Shaping a nanobody against an archaeal ArsR-type protein

An arginine projects from a helix in the middle of this site, with an aspartate and a second arginine nearby and a third on a neighbouring strand. The target is an HTH arsR-type domain-containing protein from unclassified Halobacteriales, and the binder is a 114-residue nanobody. All structures here are computer predictions, and every outcome is a calculated assessment of the interface rather than a measurement.

Target sequence: MRTVEYAGDRYLLLKRSTDASLVRDPETGDTRHLPTEELSATGDPPLSVAAGRVPEPARRLVSAVDSPTALGLLVELDERGPLAVRTVLGDTELCESDLHGLVGDLRVAGLVAETDVAGERGYRLTDTGRVGLRTLTG

Starting nanobody: QVQLVESGGGLVQVGGSLRLSCVVSGSISSDDSIGWYRQAPGKRREMVADILSSGIIFYAGSVKGRFTISRDNAKKTSYLQMNNVKPEDTGVYYCRLYSEESYWGQGTQVTVSS

Co-folded model of the target and the binder:
Amino acid sequence: MRTVEYAGDRYLLLKRSTDASLVRDPETGDTRHLPTEELSATGDPPLSVAAGRVPEPARRLVSAVDSPTALGLLVELDERGPLAVRTVLGDTELCESDLHGLVGDLRVAGLVAETDVAGERGYRLTDTGRVGLRTLTG
Amino acid sequence: QVQLVESGGGLVQVGGSLRLSCVVSGSISSDDSIGWYRQAPGKRREMVADILSSGIIFYAGSVKGRFTISRDNAKKTSYLQMNNVKPEDTGVYYCRLYSEESYWGQGTQVTVSS
Repeated sequence: MRTVEYAGDRYLLLKRSTDASLVRDPETGDTRHLPTEELSATGDPPLSVAAGRVPEPARRLVSAVDSPTALGLLVELDERGPLAVRTVLGDTELCESDLHGLVGDLRVAGLVAETDVAGERGYRLTDTGRVGLRTLTG
Repeated sequence: QVQLVESGGGLVQVGGSLRLSCVVSGSISSDDSIGWYRQAPGKRREMVADILSSGIIFYAGSVKGRFTISRDNAKKTSYLQMNNVKPEDTGVYYCRLYSEESYWGQGTQVTVSS
């Protein structure tokens, strides 16, 4: 399986033939035949291209979340809205250093942002975080 | 202080249509998202539709293709157009604003009669 380009779009080459080659659209999973002479090989890794079947916010979430605790925080930020640091620490058994490390990864991934919650430091989901989470929860 | 007021609920016949409105008083940020949730007696509250600040829209599978969410930022209003309603659509419909806090309206009753 190789990555090819047609009219500026990337496809996964399934079967090369003389006149028309079978490709798969990585985002939809649909197969189609395209003119072989109009295909250009790319250096893009085919498994990274195949991951495009999953919407980018969800791909980012899966890559940034390393524990059920991190996922649970995202769920709570969606369900309850933005939460102050004090509220998260008081409602959970997380220590401050664990929360800082967990949120740091989520912030770098653009899933969570710092915000003011009633005058206190807190966290909220970004739109990217909400899209990623909602893609997983259906 | 942010307040949400739902309106447009009432009795509707199976297969009929109803339009709910939610007016937000107070400041709305361009980063806020707004949605509709519902709760039937004896069931947990569930998301019906949500429209993000980016314009991305989510629908519950049970209403997709039948309900349409929209918002008018100039009027600070969200609408839920309910078409081809079913008995299982009966419940209290709540508007939610996801901002610096999660704000909820008081709800509006929708009753679908056969």

Numbering runs sequentially along each chain, without an antibody scheme. The central arginine is the target's Arg130, which shares its helix with Asp127, Val131 and Arg134, while Arg124 lies on the strand. The nanobody meets the helix mainly with CDR2. Its CDR1 reaches Arg124 and Arg130, and Tyr98 in CDR3 hydrogen-bonds to the backbone of target Leu77 and Leu125. Every replacement is in the nanobody, and each variant is compared with the parent sequence, the best design up to that point.

Phe58→Leu/Arg96→Tyr/Glu100→Asp ranks far worse. In the parent, Phe58 in CDR2 rests against target Val131 and Arg134. In CDR3, Arg96 hydrogen-bonds to the backbone of target Asp78, and Glu100 only grazes the surface. The variant has no reliable predicted binding mode, so the cause is unclear, and it is dropped.

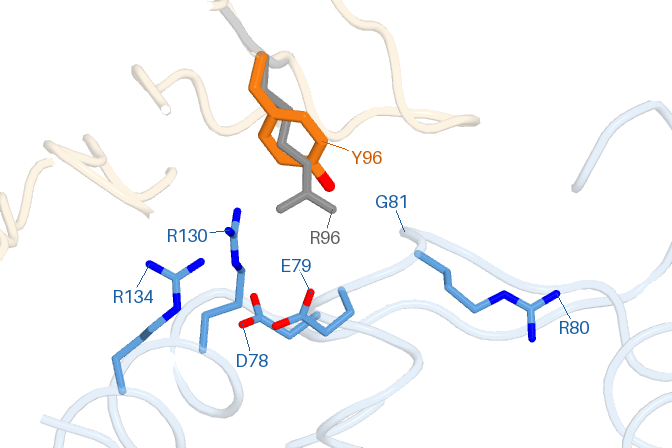
Arg96→Tyr laid onto the parent's pose near target Asp78, Arg130 and Arg134, with the old side chain gray, the new one orange and target residues blue. Here and below, any dashes link polar atoms that lie close in one sampled model; only those that persist from model to model count as bonds in the text.

Leu52→Arg/Ser53→Asp, both in CDR2, is predicted to weaken binding greatly. Leu52 lies against target Asp127 and Arg130, and Ser53 hydrogen-bonds to Asp127. The variant cannot be placed with confidence, but charge repulsion is a plausible cause: it could put an arginine beside Arg130 and an aspartate beside Asp127.

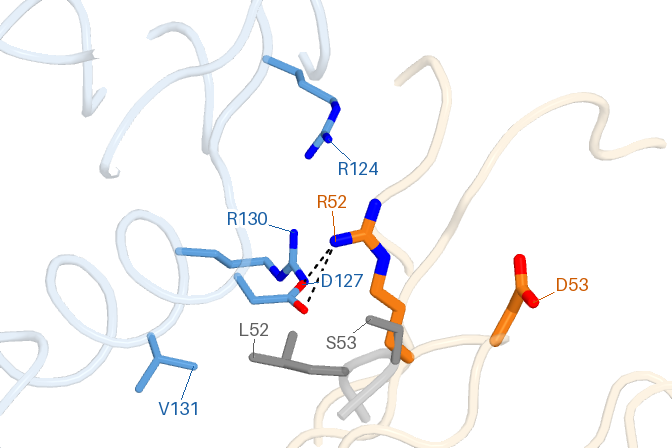
Leu52→Arg and Ser53→Asp with target Arg124, Asp127, Arg130 and Val131.

Ile56→Lys/Ser99→Ile also ranks much worse. Ile56 in CDR2 only brushes target Val131, and Ser99 in CDR3 does the same at Pro82 and Arg124. Such light contacts do not explain the loss, and the variant yields no dependable structure to inspect.

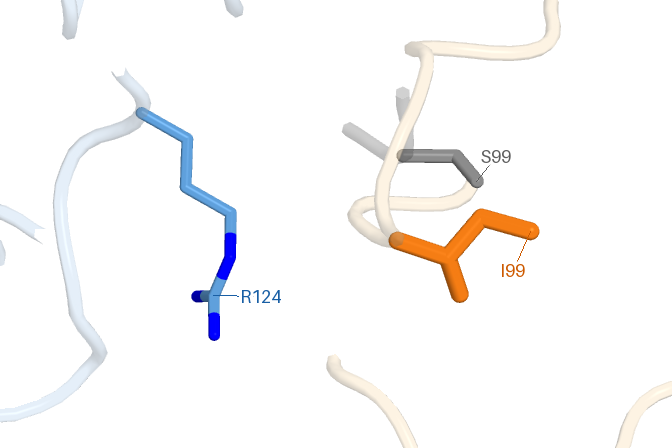
Ser99→Ile beside target Arg124.

Ser33→Thr/Asp50→Glu/Leu52→Val is predicted to be very harmful. All three original residues meet target Arg130: Ser33 in CDR1 through a hydrogen bond, Leu52 through packing, and Asp50 in CDR2 through a salt bridge, an interaction it also makes with Arg134. The replacements keep the chemistry but alter the shape, and the binding mode becomes uncertain, which suggests a tight fit around this arginine.

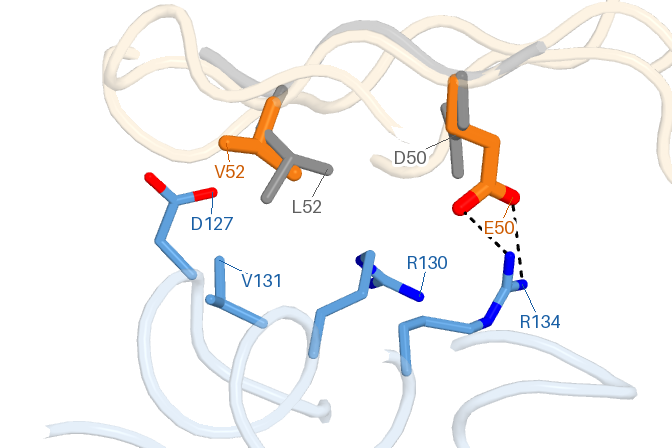
Leu52→Val and Asp50→Glu with target Asp127, Arg130, Val131 and Arg134.

Leu52→Phe/Ser53→Asn ranks better. Phe52 keeps the packing on target Asp127 and Arg130 and extends it to Val131. Asn53 gives up the serine's hydrogen bonds to Asp127, and the nanobody's Ser54 loses its backbone bond there, while Phe58 gains contact with target Thr135 and Tyr98 with Leu77. Broader packing seems to outweigh the lost bonds, perhaps because a flat ring covers the helix better. This becomes the parent sequence.

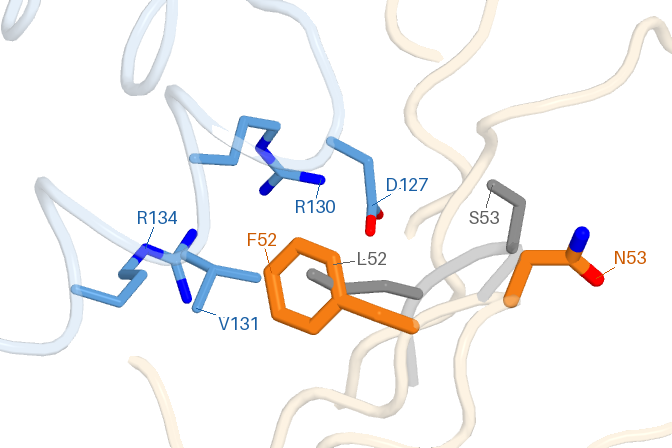
Leu52→Phe and Ser53→Asn with target Asp127, Arg130, Val131 and Arg134.

Ser29→Val/Asn53→Arg is predicted to weaken binding. Ser29 in CDR1 lightly touches target Arg124, as Asn53 does Asp127, and neither new residue holds a lasting contact. An arginine might be expected to pair with Asp127, but no such salt bridge appears. The parent stays.

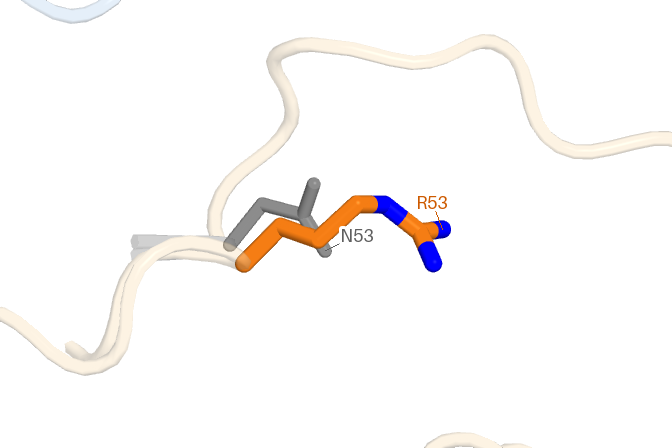
Asn53→Arg, with no target residue close enough to be drawn.

Phe52→Tyr/Phe58→Ile/Ser102→Leu ranks worse. Tyr52 covers the same target residues as the phenylalanine, while Ile58 keeps Val131 and Arg134 but loses Thr135. Leu102 in CDR3 settles against target Arg80, and the nanobody's Arg96 trades a hydrogen bond to the Glu79 backbone for a salt bridge with Asp78. These mixed changes point to no single cause, and none is kept.

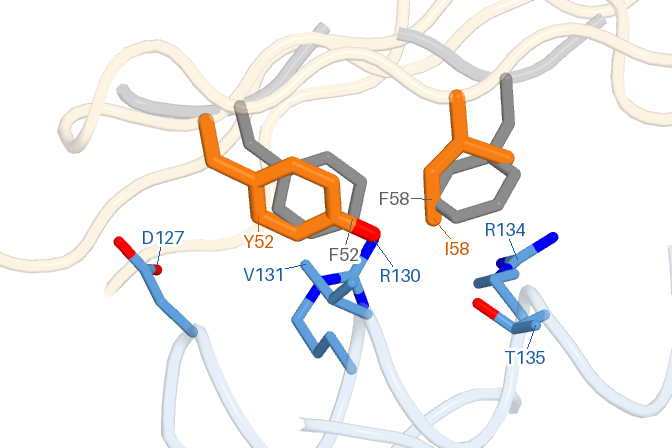
Phe52→Tyr and Phe58→Ile with target Asp127, Arg130, Val131, Arg134 and Thr135.

Asn53→Arg/Phe58→Met/Arg96→Ser comes with a large predicted loss of binding. It removes the ring lying on target Val131, Arg134 and Thr135, along with the arginine that bonds to the backbone of Asp78 and Glu79. No trustworthy complex emerges, so these effects cannot be separated from that of Arg53.

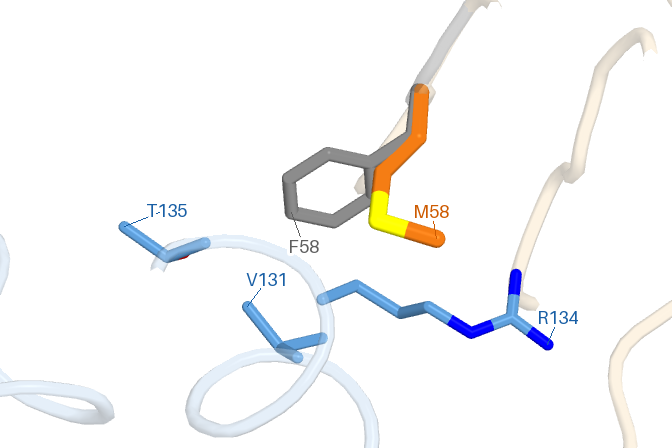
Phe58→Met laid onto the parent's pose, with target Val131, Arg134 and Thr135.

Asp50→Gly/Phe52→Ser/Phe58→Tyr ranks far below the parent. Glycine cannot make Asp50's salt bridges to target Arg130 and Arg134, and serine offers little of Phe52's packing surface. Stripping so much from the helix contact probably explains why the placement is unreliable, and it leaves the effect of Tyr58 unknown.

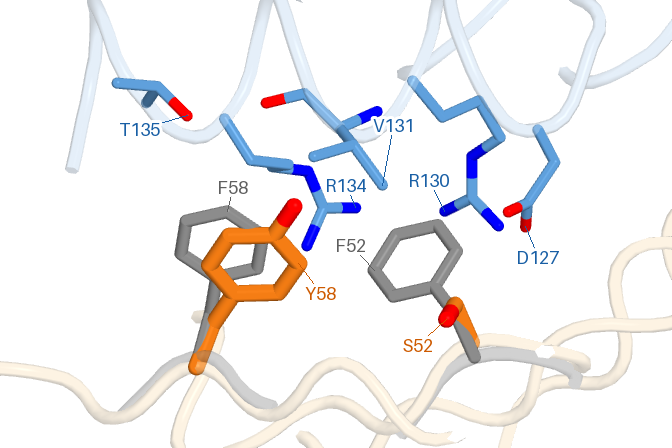
Phe58→Tyr and Phe52→Ser laid onto the parent's pose, with target Asp127, Arg130, Val131, Arg134 and Thr135.

Phe58→Leu/Ser99→Gly/Glu100→Asp is predicted to strengthen binding. Where Glu100 only skims the target, the shorter Asp100 forms a salt bridge with Arg124. Gly99 loses a backbone hydrogen bond that Ser99 makes to that arginine in the parent, but its flexibility may help the loop position the aspartate. Leu58 still covers target Val131 and Arg134, though not Thr135, and the nanobody's Met47 now meets Arg134. All three replacements enter the parent sequence.

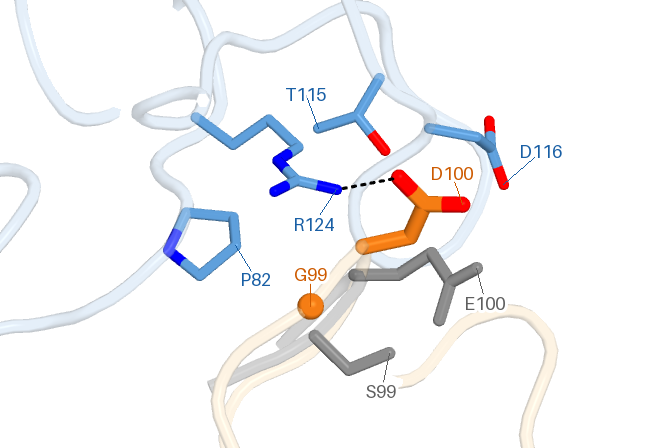
Glu100→Asp and Ser99→Gly with target Pro82, Thr115, Asp116 and Arg124.

Ile56→Gln/Gly99→Asp/Asp100→Glu ranks much worse. Glu100 loses the salt bridge to target Arg124, and Asp99 does not pick it up. Gln56 loosens the isoleucine's packing on target Val131, Leu58 loses that valine too, and Tyr98 stops packing on Leu125. Extra negative charge near Arg124 seems to be no substitute for a well-placed carboxylate, and the parent is retained.

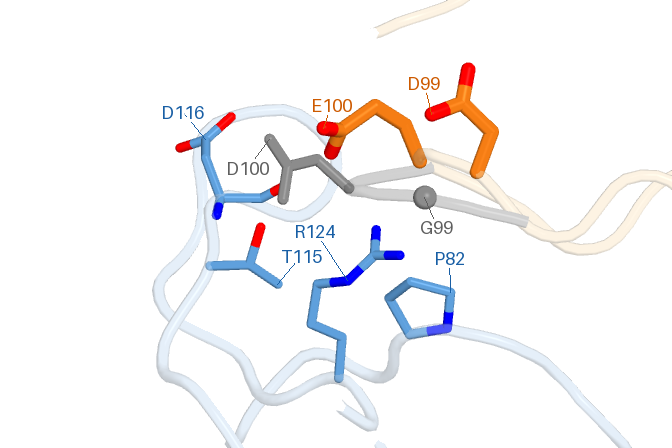
Asp100→Glu and Gly99→Asp with target Pro82, Thr115, Asp116 and Arg124.

For Tyr98→Glu/Asp100→Ser/Glu101→Met, all in CDR3, the prediction is far weaker binding. Besides its hydrogen bonds, Tyr98 nestles among target Leu77, Gly81, Pro82, Leu125 and Arg130, a space that a charged glutamate would probably fill poorly. Ser100 cannot form the Arg124 salt bridge, while Glu101 has only a faint contact with Pro82 to lose. The variant finds no convincing position on the target.

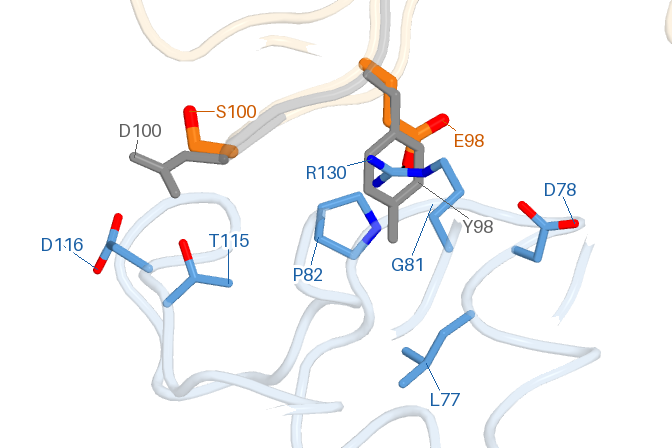
Tyr98→Glu and Asp100→Ser with target Leu77, Asp78, Gly81, Pro82, Thr115, Asp116 and Arg130.

Asp32→Tyr/Phe52→Tyr/Arg96→Tyr is predicted to be helpful. Tyr52 preserves the packing on the helix, whereas Tyr32 in CDR1 has no stable target contact and Tyr96 only faint ones. The benefit may lie in what leaves: Asp32 sits near the like charge of target Asp127, and Arg96 near Arg130 and Arg134. The nanobody's Asp31 takes over Asp32's salt bridge to Arg124, and Asn53 and Ser54 gain backbone hydrogen bonds to Asp127. Although Arg96's hydrogen bonds, Asp50's bridge to Arg130 and Met47's packing are lost, this is the new parent sequence.

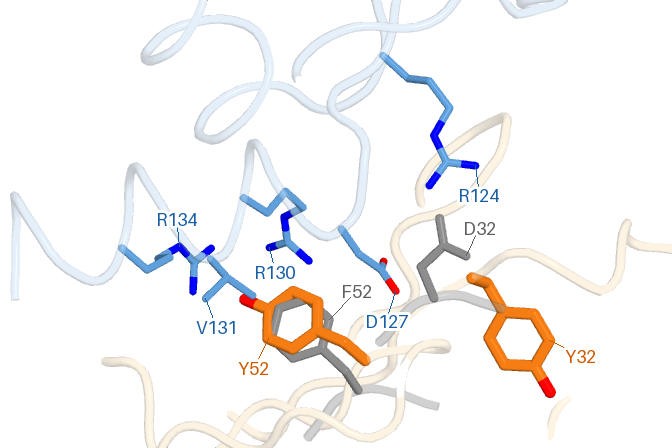
Phe52→Tyr and Asp32→Tyr with target Arg124, Asp127, Arg130, Val131 and Arg134.

Asp31→Asn/Tyr52→Val/Tyr98→Phe ranks far worse. It removes the CDR1 charge that pairs with target Arg124, the ring covering the helix, and the hydroxyl that probably anchors Tyr98 to the target backbone. Any of these could account for the uncertain binding mode.

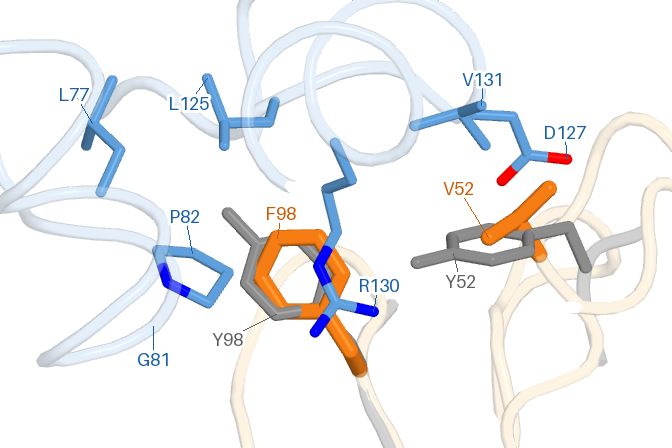
Tyr98→Phe and Tyr52→Val laid onto the parent's pose, with target Leu77, Leu125, Asp127, Arg130 and Val131.

Tyr96→Phe/Tyr98→Phe/Gly99→Lys is expected to be strongly harmful. Tyr96 has little contact to lose, but Tyr98 again gives up its hydroxyl, and lysine brings a positive charge to where Gly99's backbone now bonds to target Arg124. With no credible complex, both remain only possible causes, and the parent stands.

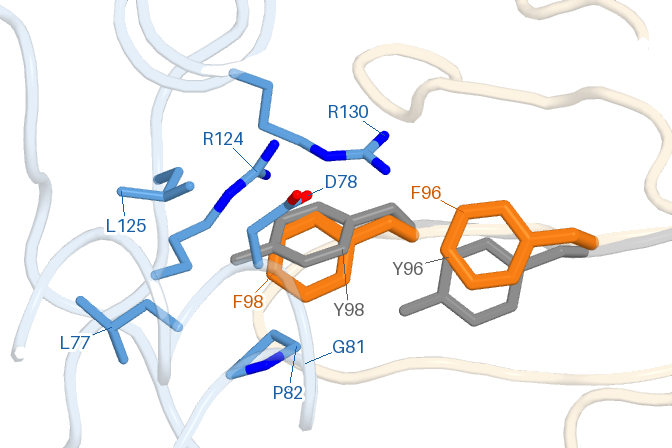
Tyr98→Phe and Tyr96→Phe laid onto the parent's pose, with target Leu77, Asp78, Arg124, Leu125 and Arg130.

The best design overall carries Asp32→Tyr/Leu52→Tyr/Ser53→Asn/Phe58→Leu/Arg96→Tyr/Ser99→Gly/Glu100→Asp. It ranks far better than the start, and its interface is predicted with confidence. It includes all three replacements from the first variant, which ranked so poorly on the starting sequence, so a replacement's value appears to depend on the residues around it.

Final nanobody: QVQLVESGGGLVQVGGSLRLSCVVSGSISSDYSIGWYRQAPGKRREMVADIYNSGIILYAGSVKGRFTISRDNAKKTSYLQMNNVKPEDTGVYYCYLYGDESYWGQGTQVTVSS

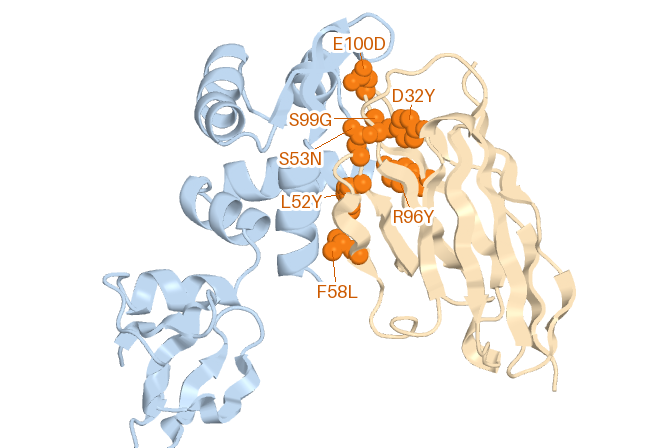
The whole final complex, with the target pale blue, the nanobody pale orange and the side chains that differ from the start as orange spheres.

No replacement was tested alone, so the lessons are patterns. The predictions favor a tyrosine at nanobody position 98, packing against target Pro82 and Arg130 and bonding to the backbone of Leu77 and Leu125. On the helix they favor an aromatic ring at 52 across Asp127, Arg130 and Val131, with hydrophobic side chains at 56 and 58 against Val131 and Arg134. The target's arginines suit short polar partners: the nanobody's Asp31 and Asp100 for Arg124, Ser33 for Arg130, and Asp50, joined by the framework's Tyr37, for Arg134. Glycine at 99 and uncharged residues at 32 and 96 complete the best combination.

The predictions argue against shrinking residue 52, replacing Tyr98 even with phenylalanine, and lengthening or removing the aspartates that pair with arginines. They also disfavor new positive charges at this arginine-rich site, since every variant that introduces one ranks worse.